The surface covered by this binder combines a hydrophobic patch between helices, a rim of charged side chains and an exposed loop. It belongs to a thioredoxin family protein from Lactococcus lactis.

Target sequence: MKIKIKNKKIFFTGRRILILSITIALVTAGGGYFYSRSQTMKETPHLMQKLEENDSKKEVLVFFRPGCPYCEAGKQKIEEISKKAKVPVYYVNTRSEIGKVLVKNFDLKYASTLTVIDSGHFKNIAYADKINGKIVPLTSNIKRVFNDKLNDVH

The starting design was a 90-residue minibinder: MLTVKEMIEENKDVIELGREARKIYGDPPGPQSEKLQRHVLEDLIKDFKVWLRRAKKSKHPKSKEFQKEFEKNIKRLEKELEEDKKEASQ

Modelled complex:
């Protein structure tokens, strides 16, 4: 029986380049998708239960909308600074049912808003803005909201 | 002004229904706008109308029950929206 050893080196070279190109495109698209998802804020797990159980007179709501460039620009700073907050912090998706109710009751104009609540009073504070054509976090606003000195709402 | 807890409690039926509908029938289409300067009741009504259409086509065992709840809430929210518009015009 003759062994059929076909010379496929020429076809392998062309096919390898095609497969490599497709693989690079898939990895690039997959990497871009994963990076984009990691930049989106997530609503506080069990948000409704946590809001119903909260007995504090002071709290901060971090509003966001998926796909909002202003919200994405503020994400890292808010998450870093809010970890050290002394008051309850809740992340609220403005497209959720809970979010729509809260957006109405706090008269929000934009998704990229911090709502600071103290003893029946509230203040809406932006956490990102467009400056010189770039969307950037408003770090001083974020720090004022989560600093213990700034828990007094006026 | 209502507390956050009171805002949730006053709207608990709509919130729970919408959360369950989203789970069963999927997300409604979202707005493209960066602003939130529209009537939120209109958004809620749109969502329930999408879920009503999806429930009418679904074989889910509870779809008939959900259709009744969606229709009831659409009617109630439409009435509330109309009252809000009357107050805003006065």
């Amino acid at each position: 029986m003759k062994i059929k050893i076909k010379n496929k080196k020429i076809f392998f070279t062309g096919r390898r380049i095609l497969i490599l190109s497709i693989t690079i495109a898939l990895v690039t698209a997959g990497g871009g998708y994963f990076y984009s998802r990691s930049q989106t804020m997530k609503e506080t797990p069990h948000l409704m239960q946590k809001l119903e159980e909260n007995d504090s007179k002071k709290e901060v709501l971090v509003f966001f909308r998926p796909g909002c460039p202003y919200c994405e620009a503020g994400k890292q700073k808010i998450e870093e600074i809010s970890k050290k907050a002394k008051v309850p912090v809740y992340y609220v998706n403005t497209r959720s049912e809970i979010g729509k109710v809260l957006v109405k009751n706090f008269d929000l104009k934009y998704a990229s808003t911090l709502t600071v609540i103290d003893s029946g009073h509230f203040k809406n504070i932006a956490y990102a803005d467009k400056i010189n054509g770039k969307i950037v976090p408003l770090t001083s606003n974020i720090k004022r909201v989560f600093n213990d000195k700034l828990n007094d709402v006026h | 002004m209502l507390t956050v807890k009171e805002m949730i409690e006053e709207n608990k039926d709509v919130i729970e229904l919408g959360r369950e509908a989203r789970k069963i029938y999927g997300d409604p289409p979202g707005p493209q706008s960066e602003k939130l300067q529209r009537h939120v009741l209109e958004d809620l009504i749109k969502d329930f109308k999408v879920w009503l259409r999806r429930a009418k086509k679904s074989k889910h065992p509870k779809s008939k029950e959900f259709q009744k709840e969606f229709e009831k809430n659409i009617k109630r929210l439409e009435k509330e929206l109309e009252e809000d518009k009357k107050e805003a015009s006065q």

All structures and outcomes here came from computation, not from measurement.

Trial 1 changed isoleucine 15 to methionine and glutamate 16 to aspartate in the binder's first helix, and the predicted complex was looser than with the starting design. Methionine kept isoleucine's target partners, but the shorter aspartate scarcely reached target Met48, and binder Lys12 lost its contact there. Poorer coverage of Met48 may have been the cost.

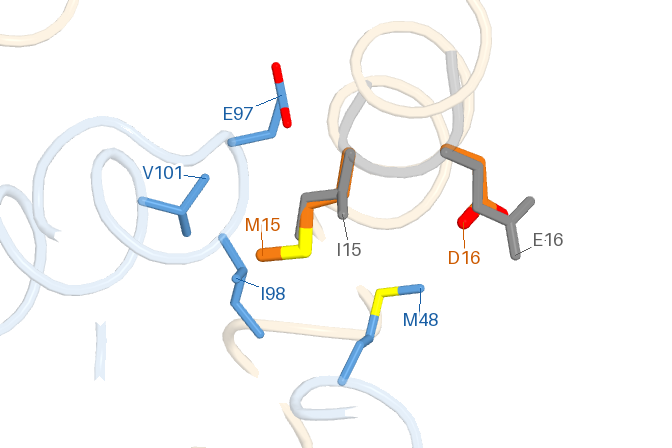
Isoleucine 15 to methionine and glutamate 16 to aspartate, with old side chains gray, new ones orange, and target Met48, Glu97, Ile98 and Val101 blue. Only one of the repeated predictions is pictured each time, with dashes for its possible hydrogen bonds; the text follows the consensus of the predictions, so the two can differ.

Trial 2 changed arginine 19 to glycine and valine 40 to proline, and predicted binding went up. Position 19, in the first helix, only grazed the target before and after. In the second helix, valine had rested on target Lys100 and Lys104, whereas proline met Val103 and Lys104, perhaps a better hydrophobic fit. Both edits entered the running best.

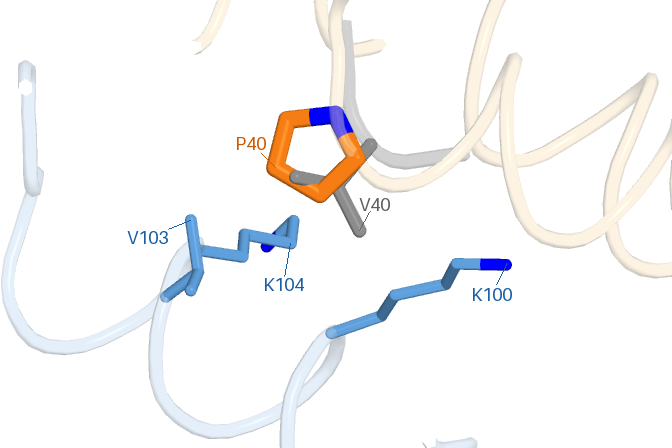
Valine 40 to proline, beside target Lys100, Val103 and Lys104.

In trial 3, lysine 5 to asparagine and glycine 18 to histidine gave a binder expected to associate far less readily than the running best. Binder Lys5 had formed a salt bridge with target Asp55 and a hydrogen bond to the Asn54 backbone, while binder Gly18 had brushed target Glu97. The variant could not be placed reliably, so lost pairing and crowding are only possible explanations.

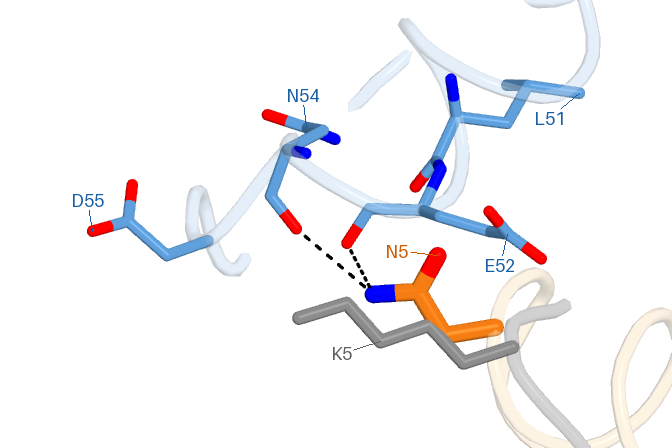
Lysine 5 to asparagine, with target Leu51, Glu52, Asn54 and Asp55.

Trial 4, lysine 12 to aspartate, was predicted to underperform the running best. This first-helix position still touched target Met48, but its salt bridge with target Glu52 became a meeting of negative charges, which probably repelled. Binder Lys5 also lost its bonds to target Asn54 and Asp55.

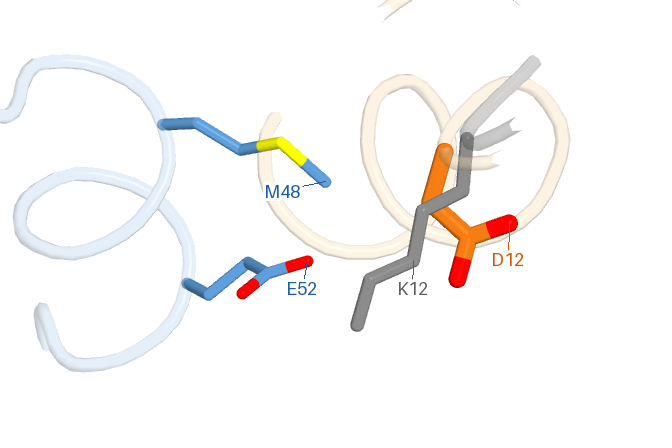
Lysine 12 to aspartate, next to target Met48 and Glu52.

Trial 5 changed serine 63 to aspartate, and computed affinity roughly matched the running best. Neither side chain made lasting contact with the target from this site in the third helix. The edit was not kept.

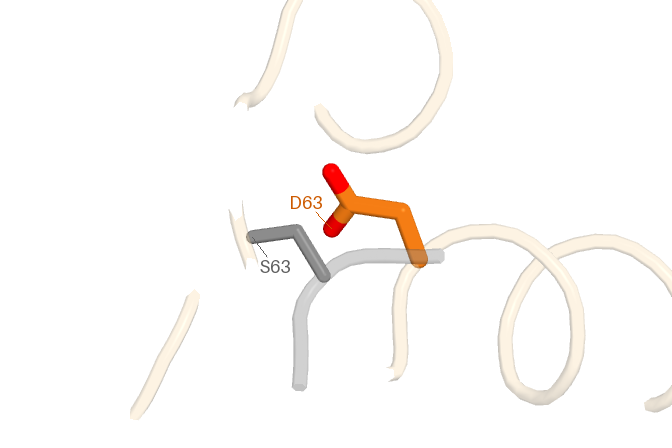
Serine 63 to aspartate, with no target residue near enough to draw.

In trial 6, histidine 39 to asparagine was predicted to favor binding. Histidine, in the loop before the second helix, had no stable target partner. Asparagine lightly touched target Lys104, and binder Pro40 gained contact with target Lys100, so the benefit may have come from seating the neighboring helix. The edit was carried forward.

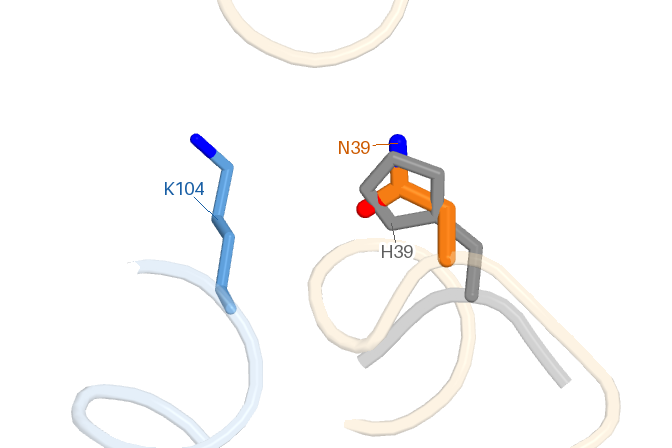
Histidine 39 to asparagine, near target Lys104.

Trial 7 changed isoleucine 8 to valine and leucine 41 to arginine, and the modelled complex was looser than with the running best. Valine still met target Met48, Leu51, Glu52 and Ile98, but had less hydrophobic surface to bury. Arginine lay against target Lys104 as leucine had, now bringing like charges together. Either change could have hurt.

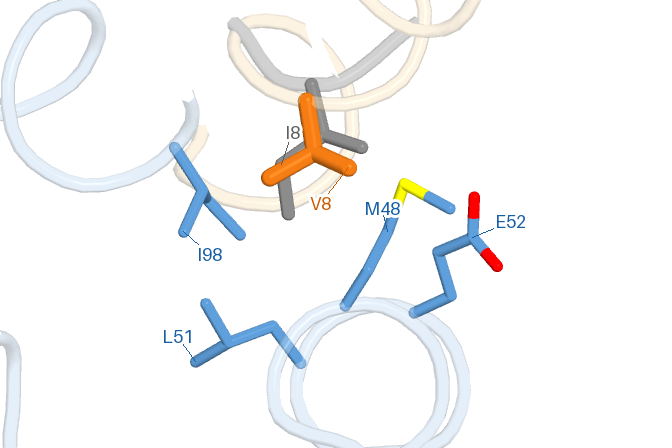
Isoleucine 8 to valine, among target Met48, Leu51, Glu52 and Ile98.

Trial 8 returned glycine 19 to arginine, and predicted binding went down. This isolated half of trial 2 and showed that glycine mattered in its own right. Both residues merely skimmed target Glu97, and binder Glu80 even gained a salt bridge with target Lys104, so the contacts did not explain the loss.

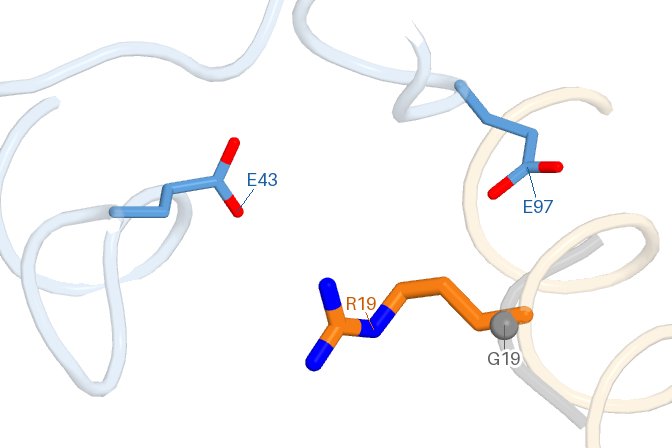
Glycine 19 to arginine, with target Glu43 and Glu97.

In trial 9, lysine 5 to tyrosine and methionine 7 to tyrosine gave a binder predicted to associate far less readily. Binder Tyr5 stayed against target Glu52 but lacked lysine's bonds to Asn54 and Asp55. Binder Tyr7 kept target Asn105 while trading Phe106 for Val101. The rings apparently could not replace the lost charge pairing and flexible packing.

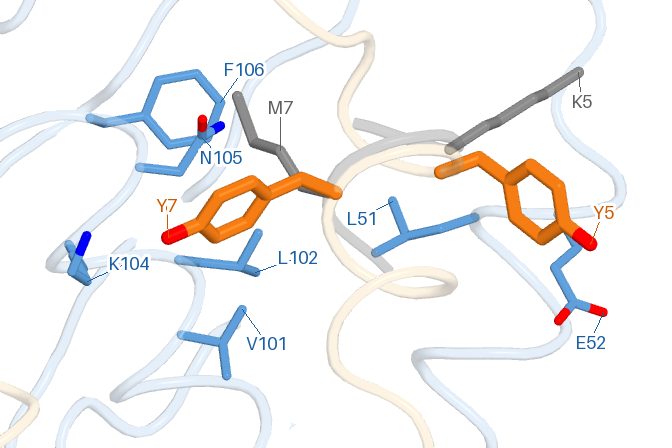
Lysine 5 to tyrosine and methionine 7 to tyrosine, with target residues including Glu52, Val101, Asn105 and Phe106.

Trial 10, isoleucine 15 to leucine with glutamate 16 to tyrosine, fell short of the running best in the prediction. Leucine exchanged the target's hydrophobic Val101 for its charged Glu97, plausibly a poorer match. Tyrosine lost glutamate's contact with target Met48, and binder Lys12 left that residue too, echoing trial 1.

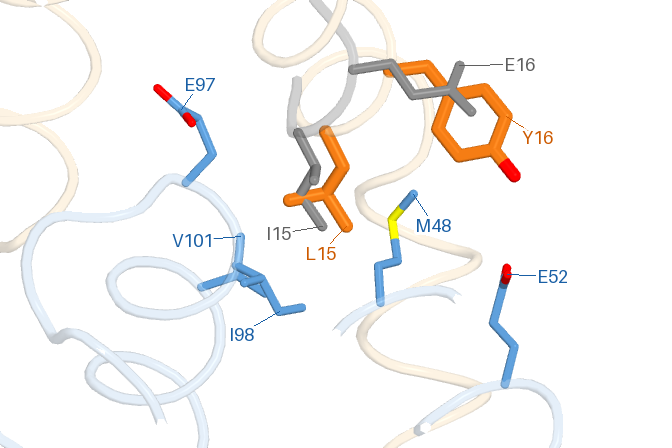
Isoleucine 15 to leucine and glutamate 16 to tyrosine, with target Met48, Glu52, Glu97, Ile98 and Val101.

Trial 11 changed valine 4 to lysine and asparagine 39 to aspartate, and computed affinity decreased. Binder Lys4 formed a salt bridge with target Glu59, as did binder Asp39 with target Lys104. However, binder positions 4 and 7 both lost target Phe106, and binder Lys5 lost target Glu52 and Asn54. New salt bridges near solvent may not have repaid those losses.

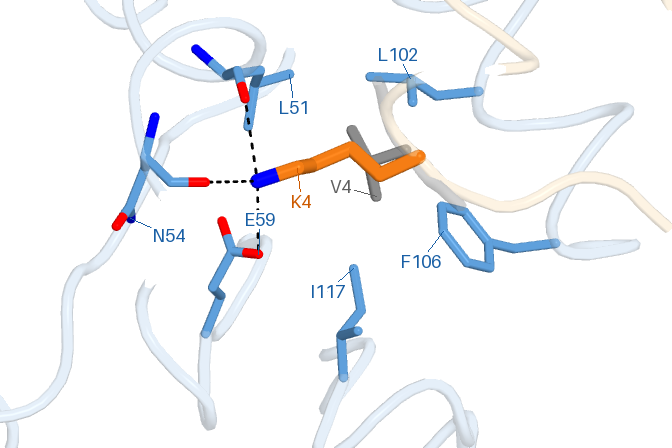
Valine 4 to lysine, with target residues including Leu51, Asn54, Glu59 and Phe106.

In trial 12, glutamine 37 to glutamate and serine 63 to aspartate together were predicted to favor binding. Neither the loop position nor the third-helix position held a persistent target contact before or after, leaving the gain unexplained. The aspartate alone had been neutral in an earlier background, which hints at the glutamate or the combination, perhaps through long-range attraction to target lysines. Both edits joined the running best.

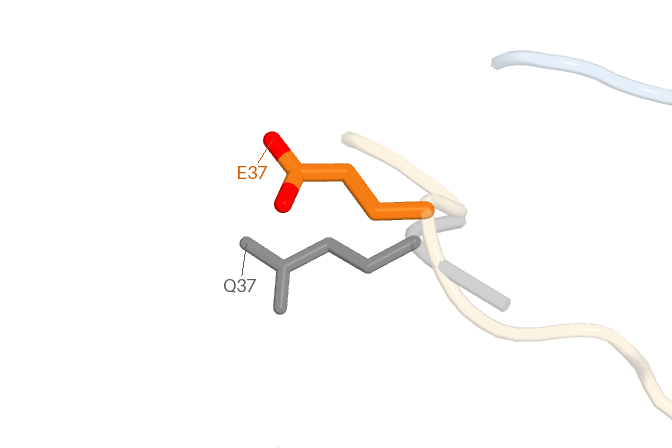
Glutamine 37 to glutamate, with no target residue close enough to show.

Trial 13 changed valine 4 to phenylalanine, and the predicted complex was far looser than with the running best. Valine had rested on target Leu51 and Phe106, and the ring additionally reached Glu59, Leu61, Leu102 and Ile117. Yet binder Lys5, Met7 and Ile8 lost their packing against target Glu52, Phe106 and Ile98, respectively. The bulk probably disturbed the seating of the first helix.

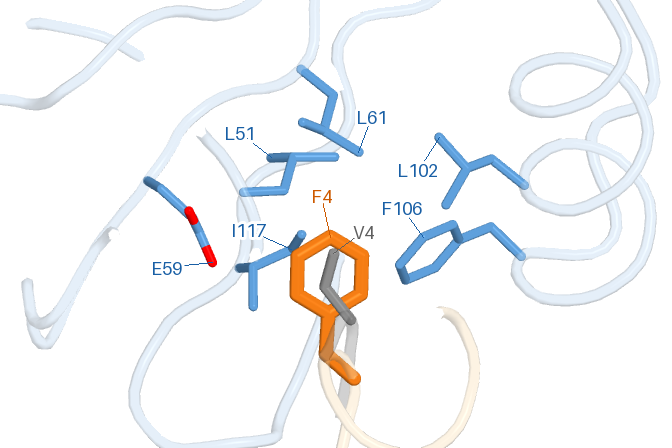
Valine 4 to phenylalanine, among target Leu51, Glu59, Leu61, Leu102, Phe106 and Ile117.

Trial 14 changed arginine 22 to glutamate and leucine 41 to methionine, and predicted binding dropped steeply. From the first helix, arginine had formed a salt bridge with target Glu97 and a hydrogen bond to the Arg95 backbone. The binder now sat differently, with glutamate paired to target Arg95 and methionine grazing target Ile19 and Thr23 instead of lying on Lys104. Charge reversal beside target Glu97 may have driven the move.

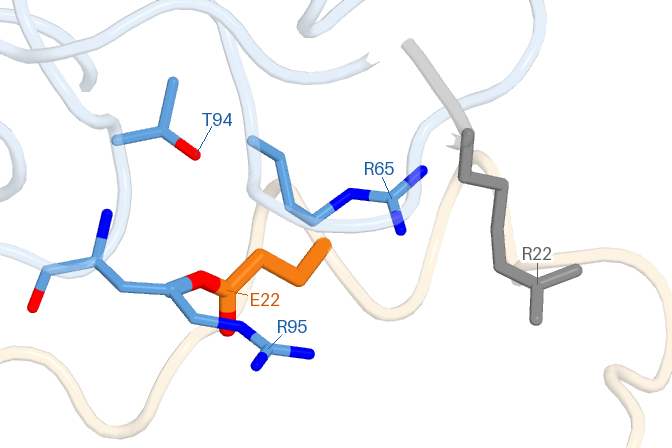
Arginine 22 to glutamate, with the old binder laid onto the new pose, near target Arg65, Thr94 and Arg95.

In trial 15, arginine 22 to lysine and glutamate 34 to glycine gave a binder expected to associate much less readily. Lysine preserved the salt bridge with target Glu97 but not the hydrogen bond to Arg95. In the binder's loop, glycine kept the backbone bond with target Ala111 but lost glutamate's packing against Tyr70 and Tyr110 and its hydrogen bond to Ser112. Either edit could account for the decline.

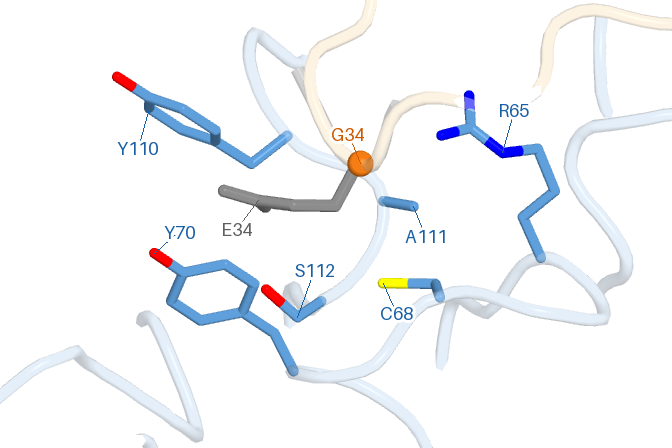
Glutamate 34 to glycine, with target residues including Tyr70, Tyr110, Ala111 and Ser112.

Trial 16, arginine 22 to lysine with leucine 36 to valine, was predicted to underperform the running best by a wide margin. Lysine again missed the target's Arg95 backbone. The shorter valine retained the backbone bond with target Lys109 but no longer reached Leu108 or Ala111. Because the lysine was never tested alone, its share of the loss remained uncertain.

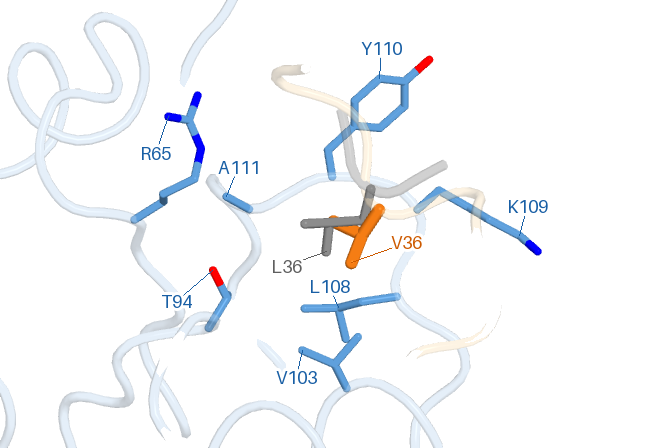
Leucine 36 to valine, with target residues including Val103, Leu108, Lys109, Tyr110 and Ala111.

Trial 17 changed lysine 5 to isoleucine and proline 40 to aspartate, and computed affinity decreased sharply. No dependable arrangement of the complex emerged, so the new contacts were unknown. Isoleucine could not have reproduced lysine's bonds to target Asn54 and Asp55, and aspartate may have been ill suited to proline's place against target Val103.

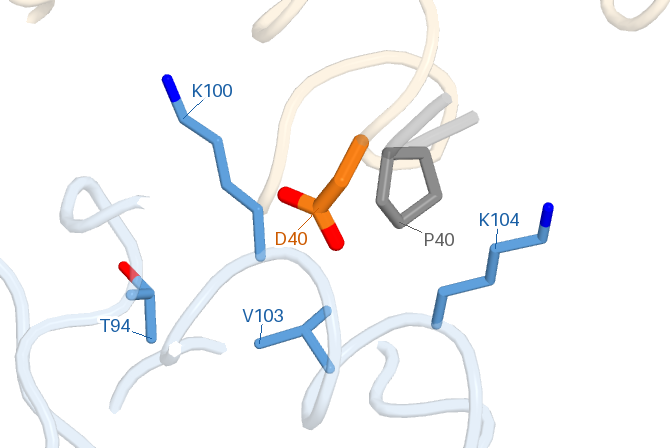
Proline 40 to aspartate, with target Thr94, Lys100, Val103 and Lys104.

The best design overall came from trial 12. It carried arginine 19 to glycine, glutamine 37 to glutamate, histidine 39 to asparagine, valine 40 to proline and serine 63 to aspartate. It was predicted to bind far better than the start, with a confidently modelled interface.

Final sequence: MLTVKEMIEENKDVIELGGEARKIYGDPPGPQSEKLERNPLEDLIKDFKVWLRRAKKSKHPKDKEFQKEFEKNIKRLEKELEEDKKEASQ

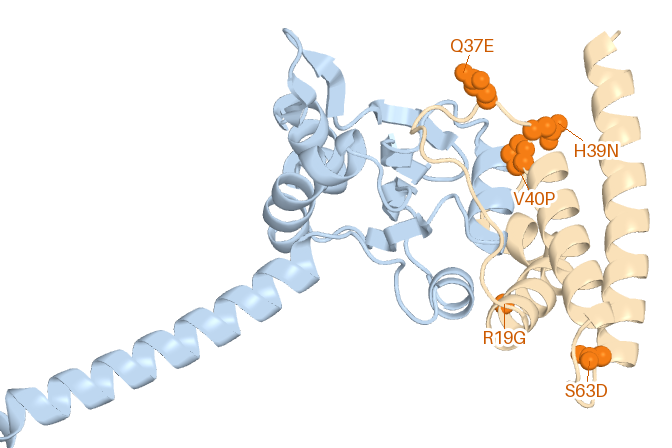
The whole final complex, with the target pale blue, the binder pale orange and side chains that differ from the start as orange spheres.

Against this target, the predictions favor moderately sized hydrophobic side chains along the binder's first helix: Val4, Met7, Ile8 and Ile15, covering target Met48, Leu51, Ile98, Val101 and Phe106. Around them, they favor positive charges, with binder Lys5, Lys12 and Arg22 facing target Asp55, Glu52 and Glu97. In the binder's loop, Glu34 and Leu36 combine backbone bonds to target Ala111 and Lys109 with side chains long enough to pack nearby, while binder Pro40 and Leu41 offer uncharged surfaces to target Lys104. Binder Gly19, Asn39 and the pairing of Glu37 with Asp63 are favored despite little direct contact.

The clearest things to avoid are a bulky ring at binder position 4, a negative charge at 12 and arginine at 19. Every variant that replaced binder Lys5 or Arg22 was also predicted to be far worse, although these preferences, like several others above, rest on paired edits. Added contacts were no guarantee of improvement, particularly when the existing packing was lost in exchange.